# Walking the Interface of an EthD Domain-Containing Protein

The target is an EthD domain-containing protein from leotiomyceta; the sequence shown may be one domain of it.

Target sequence: MPSKPLMKQIAAGRRKPNLTRKEFLDHRFRIHGQIADAPEDKDLKPHKYIQTQAFDSVFGQRESGPVNTNQHWSGHDYTTELFFRDWDHVLNCFSSDYVNDNVAPDGLLFADSRPVFL

Starting binder sequence: SRVFIIPLSPDTPLTITIDEDEDGNITIVLRVHINDYDVSHKAIDIYEEIEDLIEERRIKNTRLLLIQEREN

Every structure and every effect on binding described here was computed by a model, not measured in the laboratory.

## Helix 1 beside the target's G33, Q34 and D37

The first candidate carried two swaps in the binder's helix 1: Y to F at position 37 and I to L at position 44. Y37 lay against the target's G33, Q34 and D37, with hydrogen bonds to Y49 and to the backbone of G33. I44 sat against L25, F29 and R30.

Predicted affinity increased, so F37 and L44 were carried forward into the parent, the best design so far. F37 kept its neighbors but lost both hydrogen bonds, and L44 touched the same residues as before. The contacts therefore don't explain the gain, though the ring at 37 may matter more than its hydroxyl.

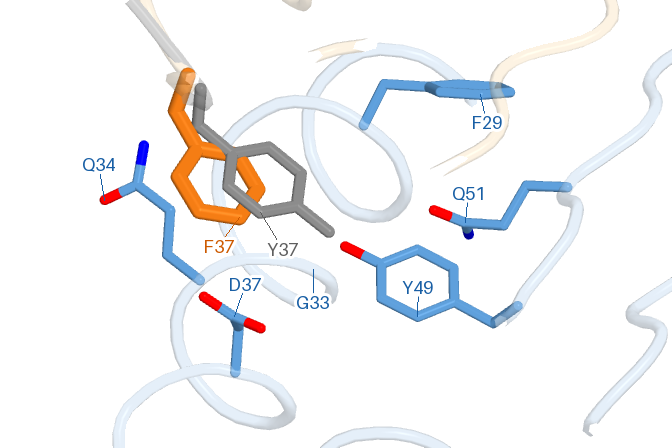
Y to F at position 37, with the old side chain gray, the new one orange and the target's F29, G33, Q34, D37, Y49 and Q51 blue. Throughout, dashed lines are the polar contacts of just the one model drawn; the text counts only contacts that most of the models share.

## Strand 4 and the helix that runs over it

The next candidate changed strand 4 of the binder: L to Q at position 66 and E to Q at position 71. L66 rested on the target's F29 and shared a backbone hydrogen bond with Q53. E71 hydrogen-bonded to H47 and lay along K48.

The calculation strongly disfavored the pair, and the parent stood. The model could not place this variant reliably, so its new contacts can't be read. A likely factor is that Q66 set a polar group against greasy F29, while Q71 gave up a negative charge near K48.

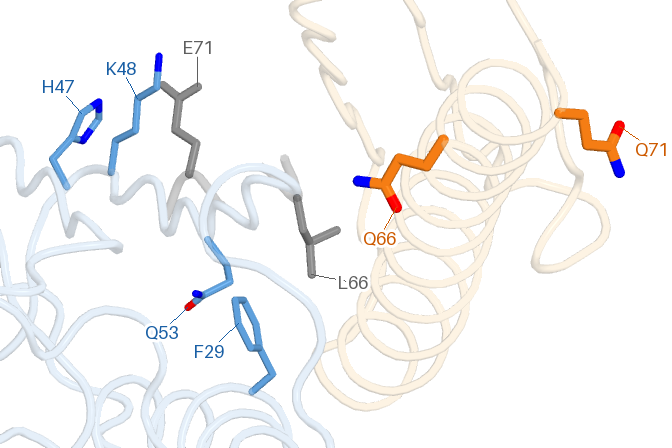
L to Q at position 66 and E to Q at position 71, laid onto the earlier pose, with the target's F29, H47, K48 and Q53.

Position 66 changed again, this time L to P, along with E to Q at position 55 in helix 1. E55 formed a salt bridge with the target's R21 and leaned on F55.

The candidate was far less likely to bind, by the model. P66 kept F29 and the backbone bond to Q53, and also reached L25. Q55 lost R21 and F55, leaving only a faint touch on Q61. The binder shifted as a whole, and losing the charge pair with R21 may have contributed.

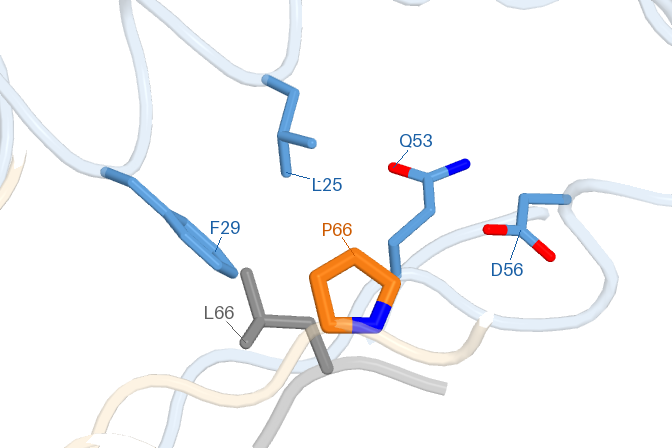
L to P at position 66, with the target's L25, F29, Q53 and D56.

Another candidate returned position 37 from F to Y and swapped Q to Y at position 68. In the parent, F37 lay against the target's G33, Q34 and D37, while Q68 touched F29 and paired with Q51 through its backbone.

This was predicted to diminish binding greatly, and F37 and Q68 stayed. No dependable pose came out, so the contacts can't apportion the blame, though the bulk of Y68 may have been hard to fit.

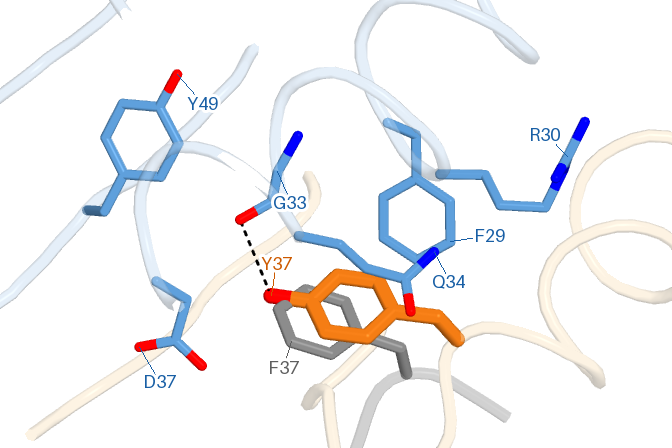
F to Y at position 37, with the target's F29, R30, G33, Q34, D37 and Y49.

Three swaps came next: L to M at position 44, E to K at position 55 and I to L at position 67. L44 contacted the target's L25, F29 and R30, E55 paired with R21 and touched F55, and I67 lay on T52.

The trio was computed to be highly unfavorable. The binder settled in a different pose, where M44 met R21, K22, L25 and F55, L67 met A54, and K55 had no lasting contact. One plausible reason is that K55 brought a positive charge toward R21, which is also positive.

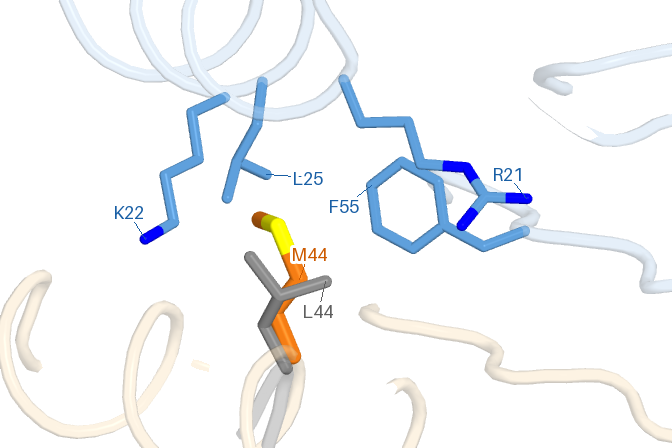
L to M at position 44, with the old binder laid onto the new pose and the target's R21, K22, L25 and F55.

Two acids of helix 1 were then replaced: E to L at position 48 and E to W at position 51. E48 formed salt bridges with the target's K22 and R30, despite the like charge of nearby D26. E51 paired with R21 and lay against F55.

Predicted affinity decreased, and the parent was kept. L48 still touched K22, and W51 covered R21, L25 and F55, but the salt bridges of both acids were gone. So was E55's hold on R21 and F55. Extra greasy surface probably didn't repay the lost charge pairing.

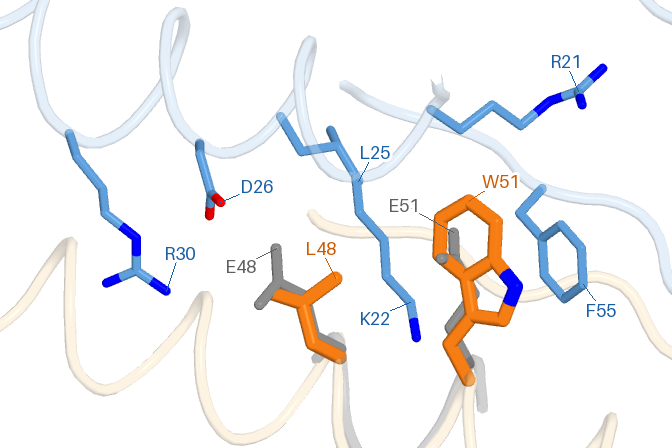
E to L at position 48 and E to W at position 51, with the target's R21, K22, L25, D26, R30 and F55.

The next candidate combined Y to L at position 47 in helix 1 with R to F at position 70 in strand 4. Y47 touched the target's L25 and Q53. R70 made a salt bridge with D37, lay on Y49 and shared a backbone hydrogen bond with it.

The model disfavored this pair by a wide margin. F70 kept its place beside D37 and Y49, backbone bond included, but could not answer D37's charge. L47 moved to F55, and D45 lost its salt bridge with R30. The unpaired D37 is a reasonable suspect, though the swaps were not separated.

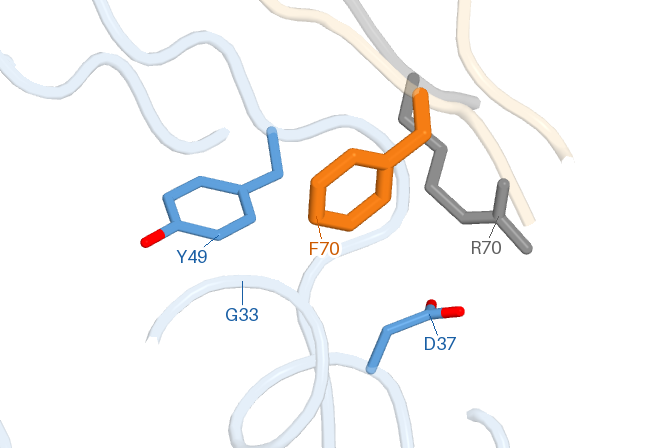
R to F at position 70, with the target's G33, D37 and Y49.

## From position 37 to the loop and strand 4

Here F became H at position 37, K became V at position 60 in the loop, and L became F at position 65 in strand 4. F37 had its usual neighbors, G33, Q34 and D37 of the target; K60 only brushed S57; L65 sat on A54.

The calculation saw essentially no change, so the parent remained. H37 kept Q34 and D37 but not G33, V60 still grazed S57, and F65 still covered A54. With most contacts preserved, a neutral result is unsurprising.

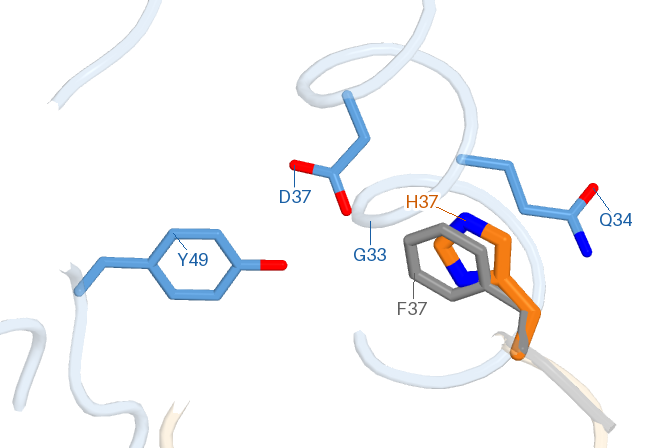
F to H at position 37, with the target's G33, Q34, D37 and Y49.

Two arginines were swapped next: R to T at position 58 in the loop and R to F at position 63 in strand 4. R58 had no lasting contact with the target at this stage, whereas R63 formed a salt bridge with D56.

The candidate was predicted to bind far more weakly. T58 remained without a contact. F63 spread over A54, F55 and D56, yet it left D56's charge unanswered, which may account for much of the loss.

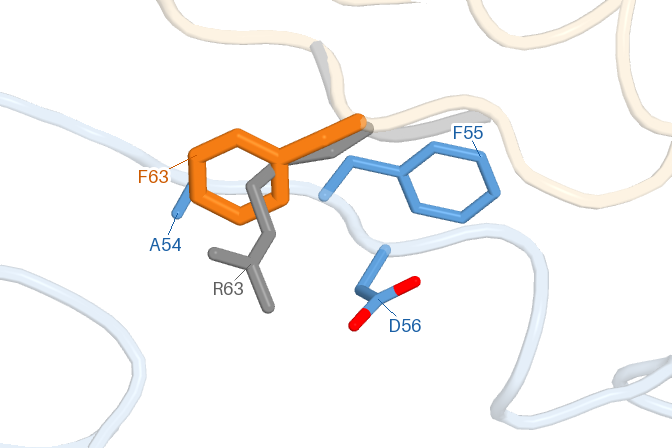
R to F at position 63, with the target's A54, F55 and D56.

R63 changed again, to L, together with L to E at position 66. The parent still had R63 paired with the target's D56, and L66 on F29 with its backbone bonded to Q53.

Predicted affinity decreased sharply. The variant had no reliable placement, so new contacts can't be described. Both swaps went against the surroundings: L63 could not pair with D56, and E66 put a charge where the greasy F29 had met a greasy partner.

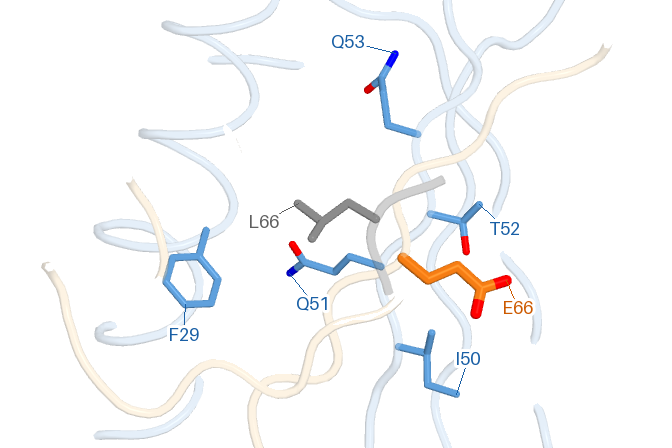
L to E at position 66, with the target's F29, I50, Q51, T52 and Q53.

Strand 4 then took L to E at position 65 and E to P at position 71. L65 covered the target's A54; E71 hydrogen-bonded to H47 and lay along K48.

The pair was computed to be unfavorable, and neither swap was kept. E65 still touched A54, while P71 only skimmed H47 and K48. A charge against small, nonpolar A54 and a missing charge beside K48 both seem poor exchanges.

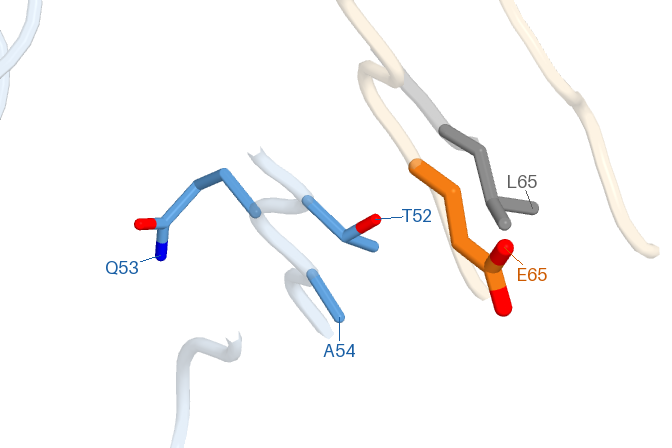
L to E at position 65, with the target's T52, Q53 and A54.

## The C-terminal end and strand 4

The next candidate had V to N at position 29 in strand 3 and N to H at position 72, the binder's last residue. V29 had no lasting contact with the target. N72 touched K45, hydrogen-bonded to the backbone of P46 and paired with H47 backbone to backbone.

This one was favored by the calculation, and N29 and H72 joined the parent. N29 still made no contact. H72 gave up the bond to P46, kept K45 and H47, and gained a hydrogen bond to D37. That polar link to an acid may help, but the swaps were never tested apart.

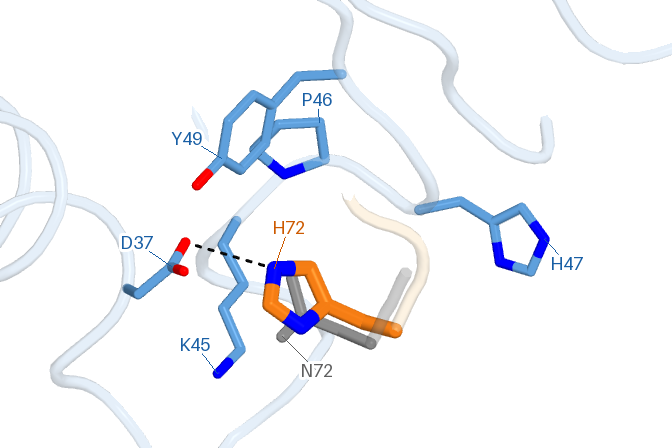
N to H at position 72, with the target's D37, K45, P46, H47 and Y49.

Two familiar positions were now changed together: F to H at position 37 and E to W at position 51. F37 lay on the target's G33, Q34 and D37; E51 paired with R21 and touched F55.

The model rated the combination far less likely to bind. H37 held only Q34, and W51 covered R21, L25 and F55 without a salt bridge. R70 also lost its contact with D37. The lost charge pair at R21 is again a probable contributor.

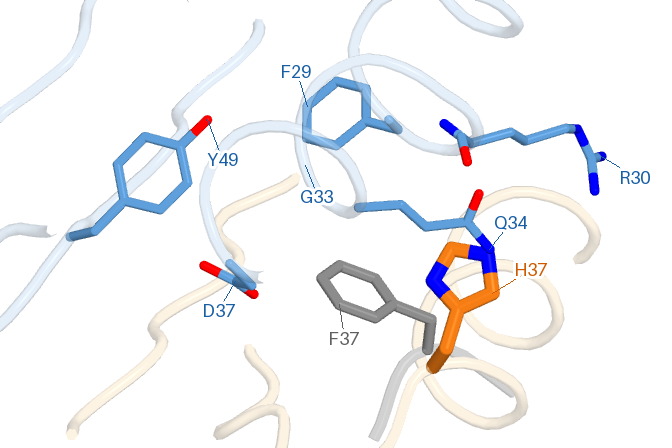
F to H at position 37, with the target's F29, R30, G33, Q34, D37 and Y49.

Next came K to H at position 60 and R to Y at position 70. K60 now lay against the target's F59 and G60. R70 had its salt bridge with D37 and its contacts with Y49.

Binding was predicted to fall steeply. Y70 kept Y49 and the backbone bond but lost D37 altogether, and H60 merely grazed S57 and V58. As with F70, an aromatic ring could not replace the positive charge, which may explain part of the drop.

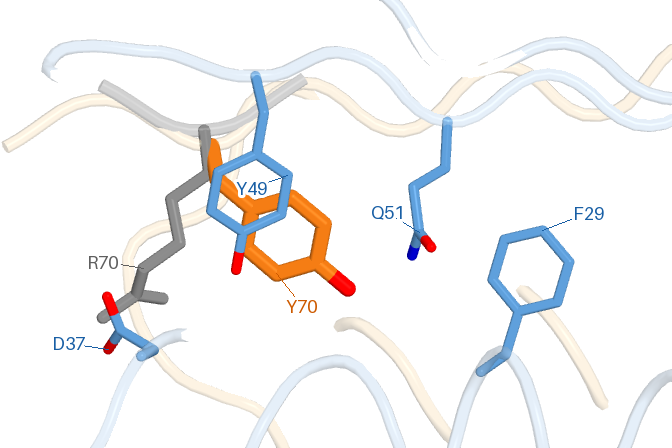
R to Y at position 70, with the target's F29, D37, Y49 and Q51.

A triple followed: N to D at position 61 in the loop, L to N at position 65 and R to M at position 70. N61 lightly touched the target's S57, G60 and Q61, L65 covered A54, and R70 paired with D37.

The calculation came out heavily against it. Without a trustworthy pose, the new contacts stay unknown. M70 had no charge to offer D37, and N65 was more polar than the leucine it replaced; either could have hurt.

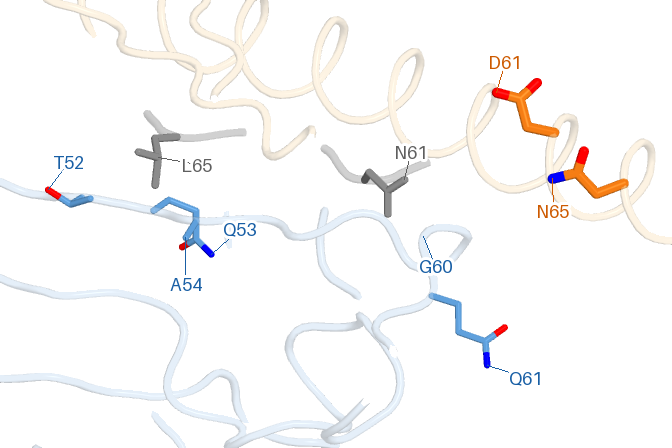
N to D at position 61 and L to N at position 65, laid onto the earlier pose, with the target's T52, Q53, A54, G60 and Q61.

The following candidate had H to L at position 41 in helix 1, R to Y at position 58 and H to S at position 72. H41 touched the target's R30 and hydrogen-bonded to Q34, R58 lay on F59, and H72 held D37, K45 and H47.

It was computed to be much worse than the parent. L41 kept R30 but not the bond to Q34, and Y58 stayed on F59. S72 bonded to the backbone of P46 and kept K45 and H47, but lost D37. Losing two polar side-chain bonds probably mattered.

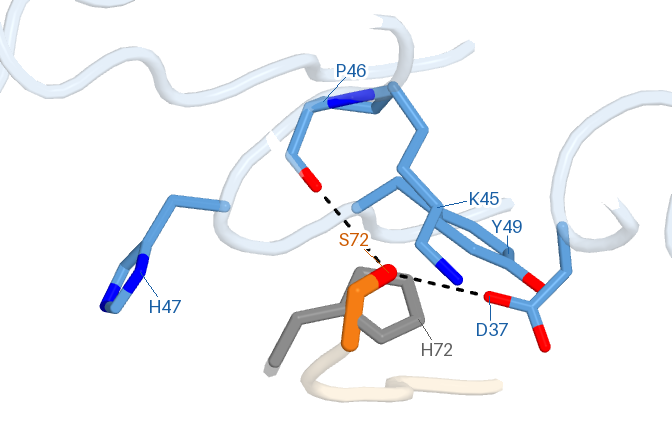
H to S at position 72, with the target's D37, K45, P46, H47 and Y49.

## Strand 4 where it meets the target's F55

Three swaps to hydrophobic residues came together: H to L at position 33 in strand 3, I to V at position 59 in the loop and L to V at position 64 in strand 4. H33 had no lasting contact with the target. I59 made a hydrogen bond to S57 through its backbone, and L64 bonded to F55 backbone to backbone while also lying against it.

The trio was predicted to boost binding, and L33, V59 and V64 entered the parent. Both backbone bonds survived, though V64, being smaller, no longer covered F55. Elsewhere, Y47 gained a hydrogen bond to R21. The contacts don't show which swap helped.

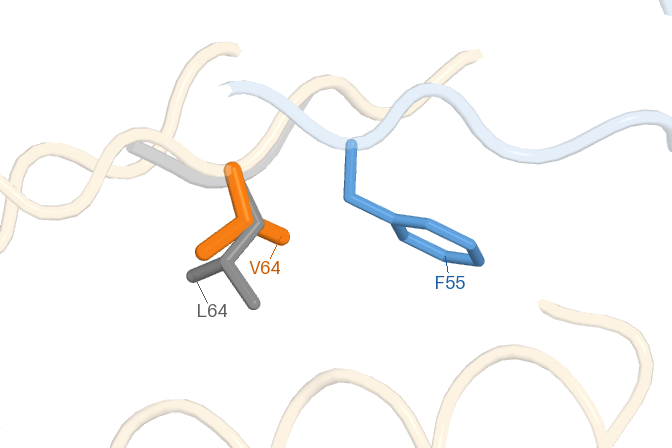
L to V at position 64, with the target's F55.

Another triple had E to D at position 51, V to M at position 64 and I to S at position 67. E51 paired with the target's R21 and touched F55, V64 held its backbone bond to F55, and I67 lightly met I50, Q51 and T52.

The model strongly disfavored it, and the parent was unchanged. The pose differed: D51 kept its salt bridge but lost F55, while M64 and S67 had no lasting contact. The shorter acid at 51 may reach less far, but the trio can't be untangled.

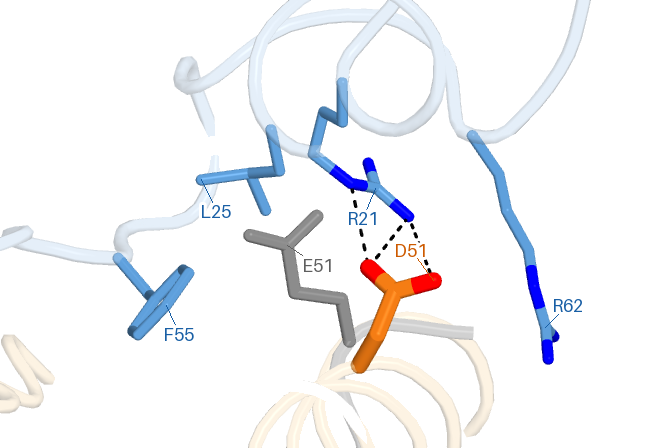
E to D at position 51, with the target's R21, L25, F55 and R62.

## The assembled interface

The best design carried F37, L44, N29, H72, L33, V59 and V64, and its predicted affinity was far higher than that of the starting binder.

Final binder sequence: SRVFIIPLSPDTPLTITIDEDEDGNITINLRVLINDFDVSHKALDIYEEIEDLIEERRVKNTRVLLIQEREH

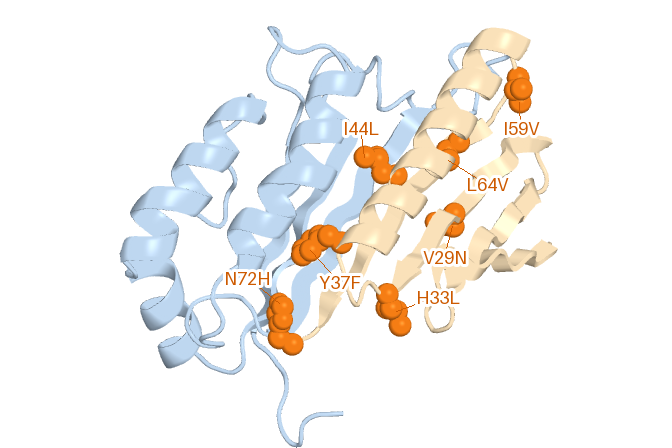
The whole final complex, with the target pale blue, the binder pale orange and the side chains that differ from the start as orange spheres.

## What this target wants from a binder

The predictions favor a helix and an edge strand working together. On the helix, they favor F at 37 beside G33, Q34 and D37, and L at 44 against L25, F29 and R30. H at 37 was neutral in one combination and part of a large loss in another. Acids suit 48, 51 and 55, near K22, R21 and R30; W or D at 51 only appeared in losing combinations.

On strand 4, the backbone pairing should be preserved. R belongs at 63 and 70, where it answers D56 and D37; every uncharged replacement came with a large predicted loss. L suits 66, against F29. Position 65 accepted L or F over A54, but E and N came with losses. E at 71 suits H47 and K48, and H at 72 can reach D37.

The things to avoid are polar or charged groups against F29, positive charge near R21, and aromatic bulk in place of a salt bridge. Because every candidate combined swaps, these lessons are well-supported suspicions about single positions, not proofs.